Mutating a nanobody against a DUF5753 domain-containing protein

The target was a DUF5753 domain-containing protein from Actinomycetes.

Target sequence: MQTGTDVPPQREIIGCTDALGRRRAFEVYLNEKGRVCFRTPPGESAQLDTFQLDELISHLTELRRYMQ

Starting nanobody, numbered sequentially along the chain: EVQLLESGGGLVQPGGSLRLSCAASGRSLRDIFIAWFRQAPGKERELVSEIYKLGNTNYADSVKGRFTISRDNSKNTLYLQMNSLKPEDTAVYYCNAVTVEGGRNADYWGQGTLVTVSS

Here is the predicted structure of the unmutated complex.
Amino acid sequence: MQTGTDVPPQREIIGCTDALGRRRAFEVYLNEKGRVCFRTPPGESAQLDTFQLDELISHLTELRRYMQ
Amino acid sequence: EVQLLESGGGLVQPGGSLRLSCAASGRSLRDIFIAWFRQAPGKERELVSEIYKLGNTNYADSVKGRFTISRDNSKNTLYLQMNSLKPEDTAVYYCNAVTVEGGRNADYWGQGTLVTVSS
Repeated sequence: MQTGTDVPPQREIIGCTDALGRRRAFEVYLNEKGRVCFRTPPGESAQLDTFQLDELISHLTELRRYMQ
Repeated sequence: EVQLLESGGGLVQPGGSLRLSCAASGRSLRDIFIAWFRQAPGKERELVSEIYKLGNTNYADSVKGRFTISRDNSKNTLYLQMNSLKPEDTAVYYCNAVTVEGGRNADYWGQGTLVTVSS
């Protein structure tokens, strides 16, 4: 049941580490065509621990409510 | 762009306490991944503690049970409560933020605040 705001969530960043072990982040958002987009630096992996994974899941769940 | 300003460092005797603050500006704490690091003389900078967006926390083994990280999103400020301080906690303490700006990763550091634990 959808309550509260009817405005789609703003662009969120999700914490991760890259393949070199550096603390990084990537963006997750809906574009104007209603597609979920992940924007990471080119050619890099985004590795998530369990807390970071939980944060991604939470945001994806929110975004799913606004997809058609 | 993010600006970070640490405060609350000082000289304290072993067993004492200090509370560090890191005032962030430019971005909300909800939009950055913020943490405390420290660097003792002659040593590499090390992660002390971090707090995740949903409130989970991590601590270096050397500070577990003595240090507590917290934040106040309304003041855009990160805190580190340091209890039962030991001489080995002597270091410059830094606030660090990781975020994305213009599709690129950005990494910000404060200037640090010195903590000296000495009898």

All structures and binding effects described here were computed, and only experiments could confirm them.

1. The first candidate carried N58S + T99N + N105G. Nanobody N58 in CDR2 had no stable contact, while in CDR3, T99 grazed target I13 and N105 lay against target R24 and hydrogen-bonded to the A25 backbone. The candidate ranked worse and was dropped. It could not be placed reliably on the target. Glycine may have removed support at R24 and loosened the loop, but the mutations were not tested separately.

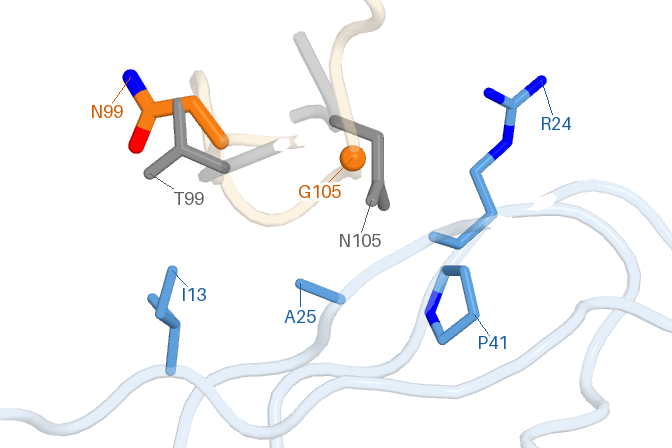
N105G and T99N near target I13, R24, A25 and P41, with old side chains in gray, new ones in orange and target residues in blue. Only one of the repeated predictions is pictured each time, with dashes for its possible hydrogen bonds; the text follows the consensus of the predictions, so the two can differ.

2. I32V + I34T altered CDR1, where I32 brushed target I13 and I34 brushed target R23. Predicted binding was essentially unchanged, so the parent sequence stayed. The smaller residues kept the same faint contacts, although nanobody K53 stopped packing against target E55. Neither isoleucine appeared to contribute much through its bulk.

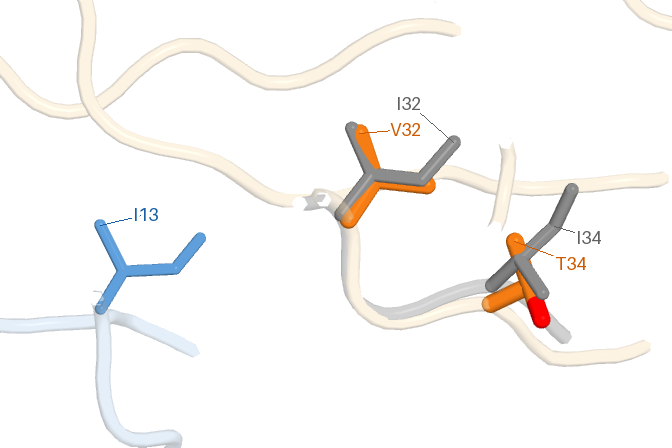
I32V and I34T with target I13.

3. In D31F + N56W, aromatic rings replaced CDR1 D31, which just reached target I13, and CDR2 N56, which rested against target F51. This candidate ranked about level with the parent sequence and was not kept. F31 only skimmed target R11 and I13, and W56 still met F51, so the larger side chains seemed to find little new surface to cover.

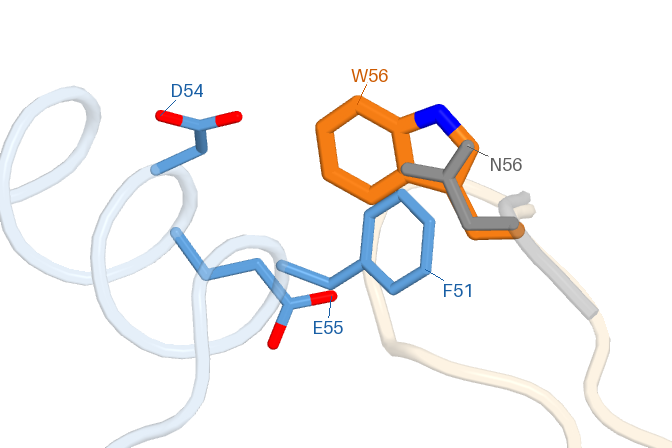
N56W beside target F51, D54 and E55.

4. Next came I32L + V100I + N105P. I32 lay at the fringe of target I13. In CDR3, V100 contacted target I13, A25 and E27, while N105 contacted R24 and the A25 backbone. Predicted binding was much stronger, and this became the parent sequence. I100 left I13 and nestled among target A25, F26, E27, T40 and P41. P105 gave up the hydrogen bond but lay against R24 and P41, and L32 had no lasting contact. A longer hydrophobic side chain and a stiffer CDR3 plausibly fitted the groove between the target's strand and loop, though no mutation could be credited individually.

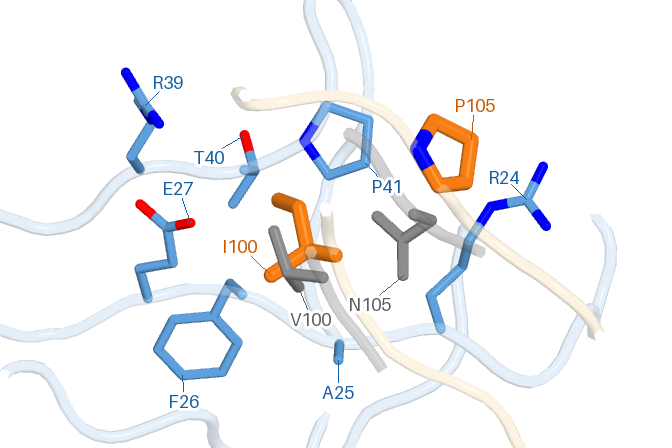
V100I and N105P among target R24, A25, F26, E27, R39, T40 and P41.

5. D31L alone replaced the CDR1 aspartate that lightly touched target I13. The mutation was expected to hurt badly and was set aside. No dependable binding position emerged, and the loss of such a marginal contact did not explain so large an effect.

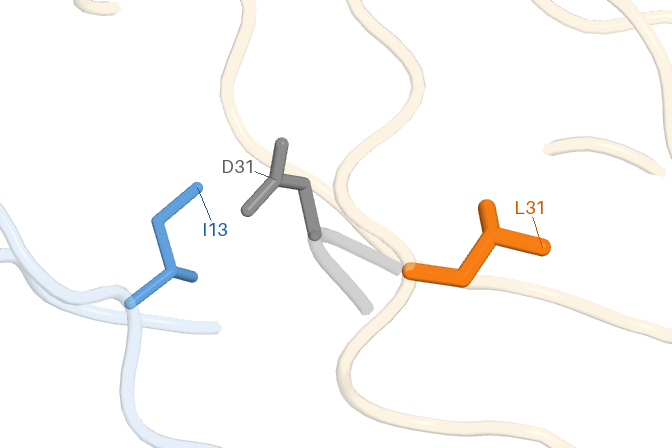
D31L next to target I13.

6. D31L + I34P paired that mutation with a change at nanobody I34, which, like D31, sat at the edge of the interface, in its case near target R23. The pair ranked better and was carried forward. L31 only grazed target R11 and I13, but the P34 backbone hydrogen-bonded to R23, and nanobody R30 gained a hydrogen bond to the target R11 backbone. Comparison with candidate 5 showed that proline made the difference when L31 was present, perhaps by holding the backbone in a shape suited to R23. Whether leucine contributed anything remained unknown.

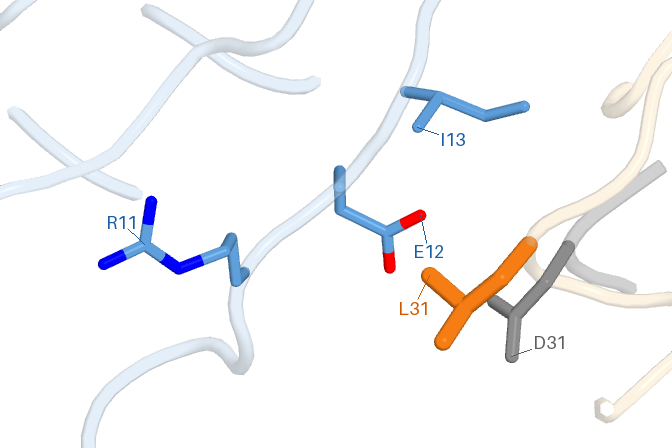
D31L with target R11, E12 and I13.

7. E50G + V98I changed two neighbors of target R23. CDR2 E50 formed a salt bridge with it, and CDR3 V98 leaned on both R23 and R24. Predicted binding was weaker, and the parent sequence was retained. I98 preserved the valine's contacts, but G50 made no persistent ones. Nanobody F33 shifted from R23 toward target I13, I14 and A25, and the hydrogen bonds from P34 to R23 and from R30 to R11 disappeared. Losing the negative charge that held the arginine was the likelier cause, although it was not isolated.

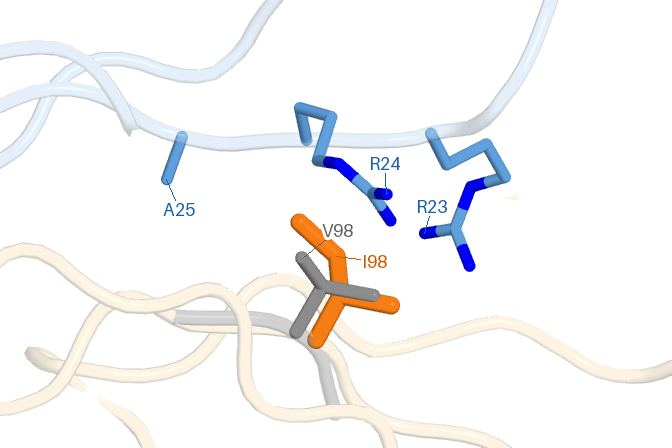
V98I beside target R23, R24 and A25.

8. N56H exchanged the CDR2 asparagine lying against F51 on the target's helix. It was expected to help, and the candidate became the parent sequence. H56 still contacted F51, and nanobody Y52 gained packing against target D49, while nanobody F37 and K53 lost packing against target R23 and E55, respectively. A compact, polar ring may have suited the phenylalanine. Aromatic character alone seemed insufficient, since tryptophan had brought no gain in candidate 3, albeit in a different background.

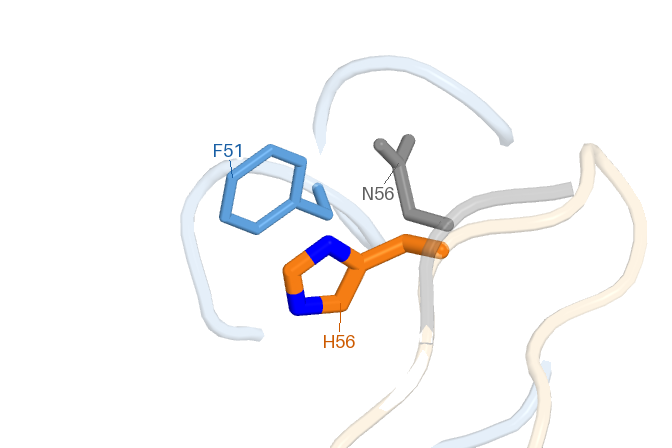
N56H next to target F51.

9. Y52H + I100Q involved both CDR2 and CDR3. Y52 hydrogen-bonded to target D49 and lay against D49, F51 and Q52, while I100 occupied the groove from target A25 to P41. The candidate ranked far worse and was discarded. Its placement on the target was uncertain. Histidine probably lacked the tyrosine's reach, and glutamine put a polar amide where a hydrophobic side chain had fitted, so either could have been responsible.

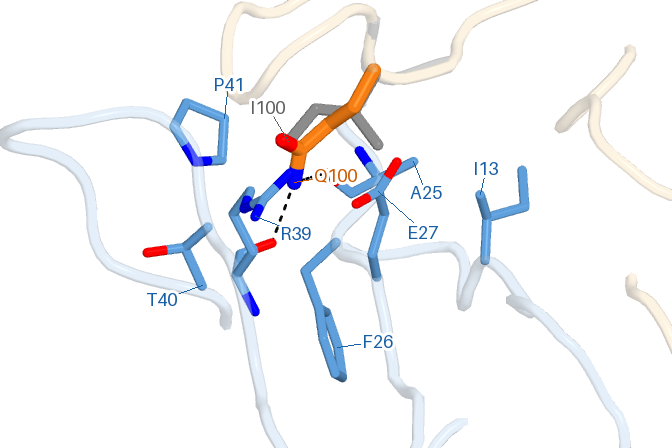
I100Q among target I13, A25, F26, E27, R39, T40 and P41.

10. Another candidate combined Y52N + L54F + G103Q. Y52 engaged target D49, F51 and Q52, and its CDR2 neighbor L54 met target E55 through packing and a backbone hydrogen bond. CDR3 G103 skimmed target R39 through P42. Predicted binding weakened sharply, leaving the parent sequence in place. N52 abandoned the tyrosine's partners and hydrogen-bonded to E55, while F54 touched E55 and S58 without the backbone bond. Q103 reached R39 and P42, but nanobody G102 lost its backbone hydrogen bond to R39. The new contacts apparently could not replace the old grip on the helix, though the blame could not be divided.

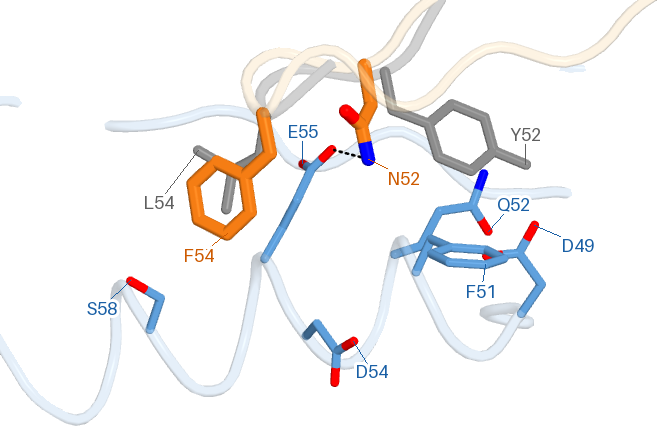
Y52N and L54F with target D49, F51, Q52, D54, E55 and S58.

11. P105T replaced the CDR3 proline resting against target R24 and P41. The ranking hardly moved, and the proline was kept. T105 lost P41 but stayed against R24 and hydrogen-bonded to it, while nanobody F37 regained contact with target R23. This looked like an even trade, suggesting that the rigidity of proline was not essential here.

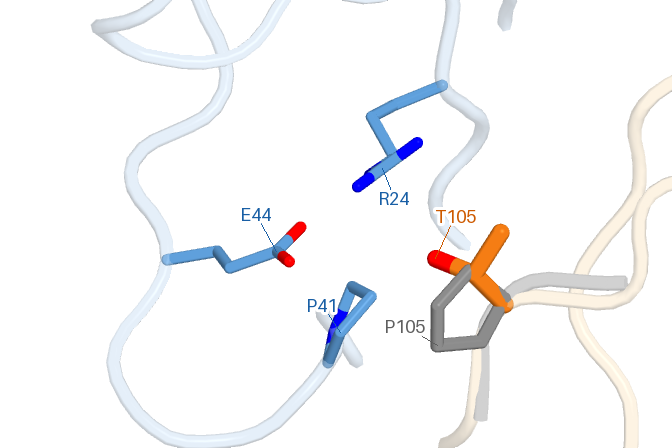
P105T near target R24, P41 and E44.

12. With F33D + V98Y, the mutations fell on CDR1 F33, which covered target G15 and R23 and hydrogen-bonded to R23 through its backbone, and on V98, which met target R23 and R24. They were expected to hurt severely and were not adopted. The modelled complex was unreliable. Despite the positive charge nearby, aspartate probably could not replace a ring lying across the target's strands, and tyrosine may have been too large for the valine's space.

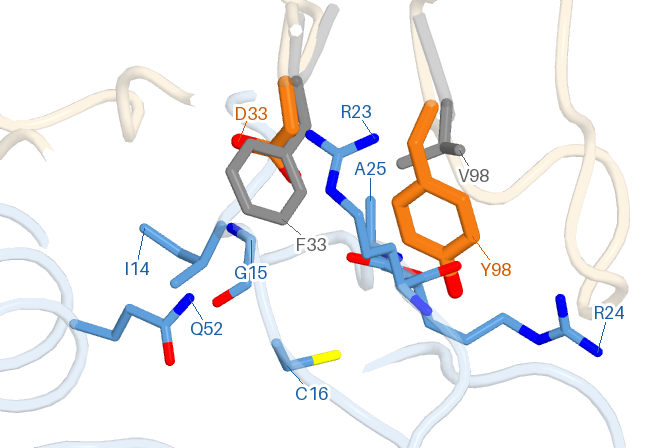
F33D and V98Y overlaid on the parent sequence's pose, with target I14, G15, C16, R23, R24, A25 and Q52.

13. L32I + I100L swapped isomers. Nanobody L32 was only just within reach of target I13, whereas I100 contacted target A25, F26, E27, T40 and P41. The candidate ranked much worse and was rejected. No trustworthy pose was found. Because I32 had been compatible with a defined interface in the starting nanobody, suspicion fell mainly on L100. The groove may prefer a side chain that branches close to the backbone, as valine and isoleucine do.

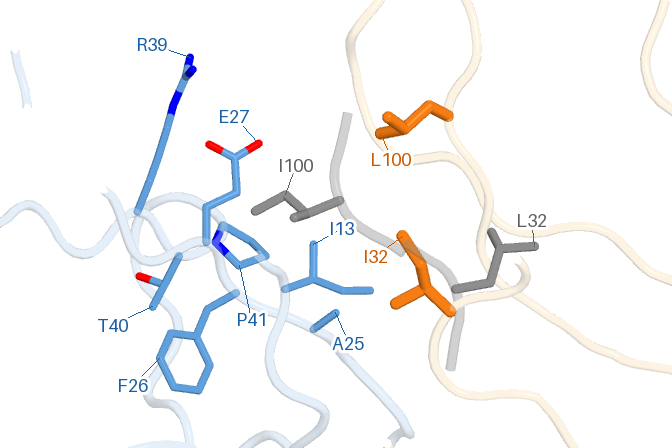
I100L and L32I overlaid on the parent sequence's pose, with target I13, A25, F26, E27, R39, T40 and P41.

14. F33E + K53N + I100Y spanned all three CDRs. F33 covered target G15 and R23, and I100 filled the groove beside target A25. K53 formed a salt bridge with target E12, hydrogen-bonded to the I13 backbone and used its own backbone to bond to E55. Predicted binding was far weaker, so the parent sequence stood. The candidate had no well-defined position on the target. Burying an acid, losing the salt bridge and crowding the groove were all possible causes.

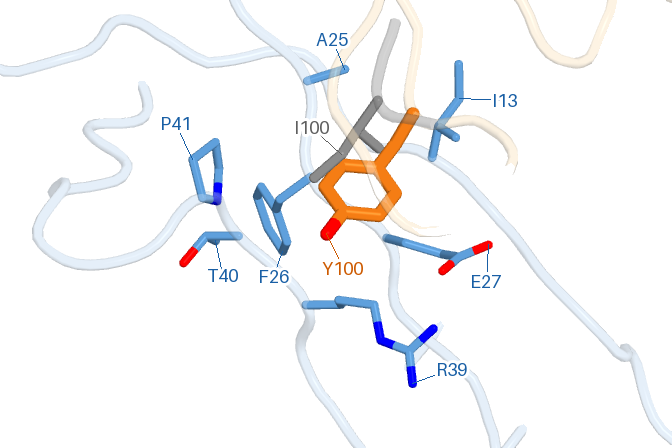
I100Y among target I13, A25, F26, E27, R39, T40 and P41.

15. N96Y changed only the asparagine at the base of CDR3, which hydrogen-bonded to target R23. The candidate ranked far below the parent sequence and was dropped. Y96 made only glancing contact with R23, and nanobody F33 and P34 both lost their backbone hydrogen bonds to it. F33 packed against target I13 and I14 instead of R23, and nanobody L31 settled against I13. The bulky ring seemed to disrupt the polar network around the arginine, and the added hydrophobic contacts did not compensate.

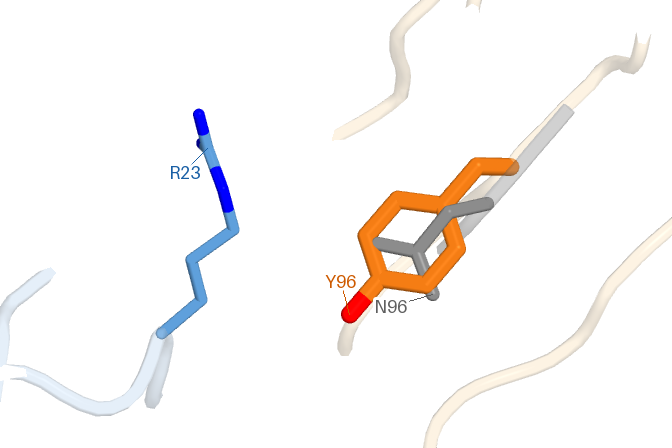
N96Y next to target R23.

16. G103M added a side chain in CDR3, where glycine had passed lightly over target R39, T40, P41 and P42. Predicted binding stayed about the same, and the mutation was not carried forward. M103 lay against R39 and P42, but nanobody G102 lost its backbone hydrogen bond to R39, as it had in candidate 10. The added packing may simply have offset that loss.

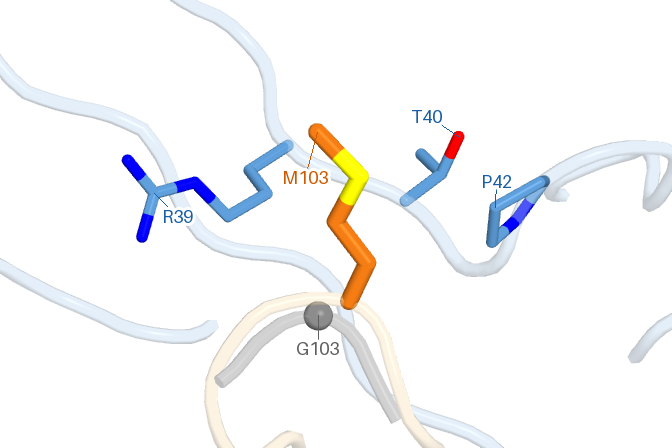
G103M with target R39, T40 and P42.

The best design overall was candidate 8, which carried D31L + I32L + I34P + N56H + V100I + N105P. It ranked far better than the starting nanobody, and its interface was predicted with confidence.

Final sequence: EVQLLESGGGLVQPGGSLRLSCAASGRSLRLLFPAWFRQAPGKERELVSEIYKLGHTNYADSVKGRFTISRDNSKNTLYLQMNSLKPEDTAVYYCNAVTIEGGRPADYWGQGTLVTVSS

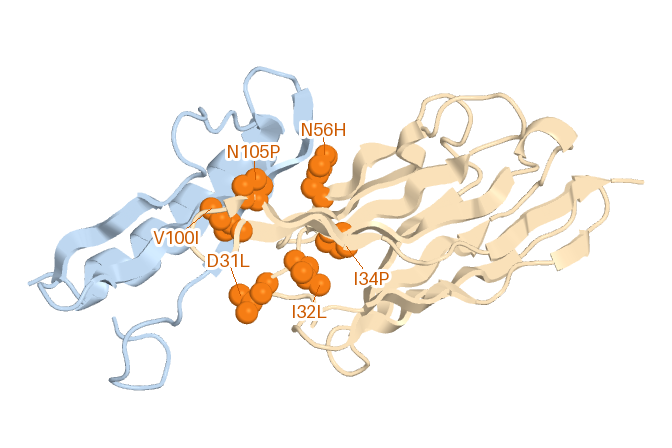
The final complex, with the target in pale blue, the nanobody in pale orange and the side chains that differ from the start as orange spheres.

The predictions favored a binder that surrounded target R23 with an acid at position 50, a small hydrogen-bonding side chain at 96, a compact hydrophobic one at 98 and an aromatic ring at 33, supported by backbone hydrogen bonds from F33 and P34. Around the target's helix, they favored tyrosine at 52 for D49, F51 and Q52, backbone bonds from K53 and L54 to E55, and histidine at 56 against F51. The positive side chains of nanobody R30 and K53 paired with target E12. In CDR3, the preferred design placed isoleucine at 100 in the groove formed by target A25 to E27, T40 and P41, with proline or threonine at 105 against target R24.

The predictions argued against bulk at nanobody position 96, and against L31 without P34. Candidates also ranked worse when they removed the acid at 50, shortened Y52, placed an acid at 33, or put glutamine, leucine or tyrosine at 100, although those mutations were only tested in combinations. Extra contact alone was not enough, and the predictions gave no reward for packing gained at the cost of existing hydrogen bonds to target R23 or R39.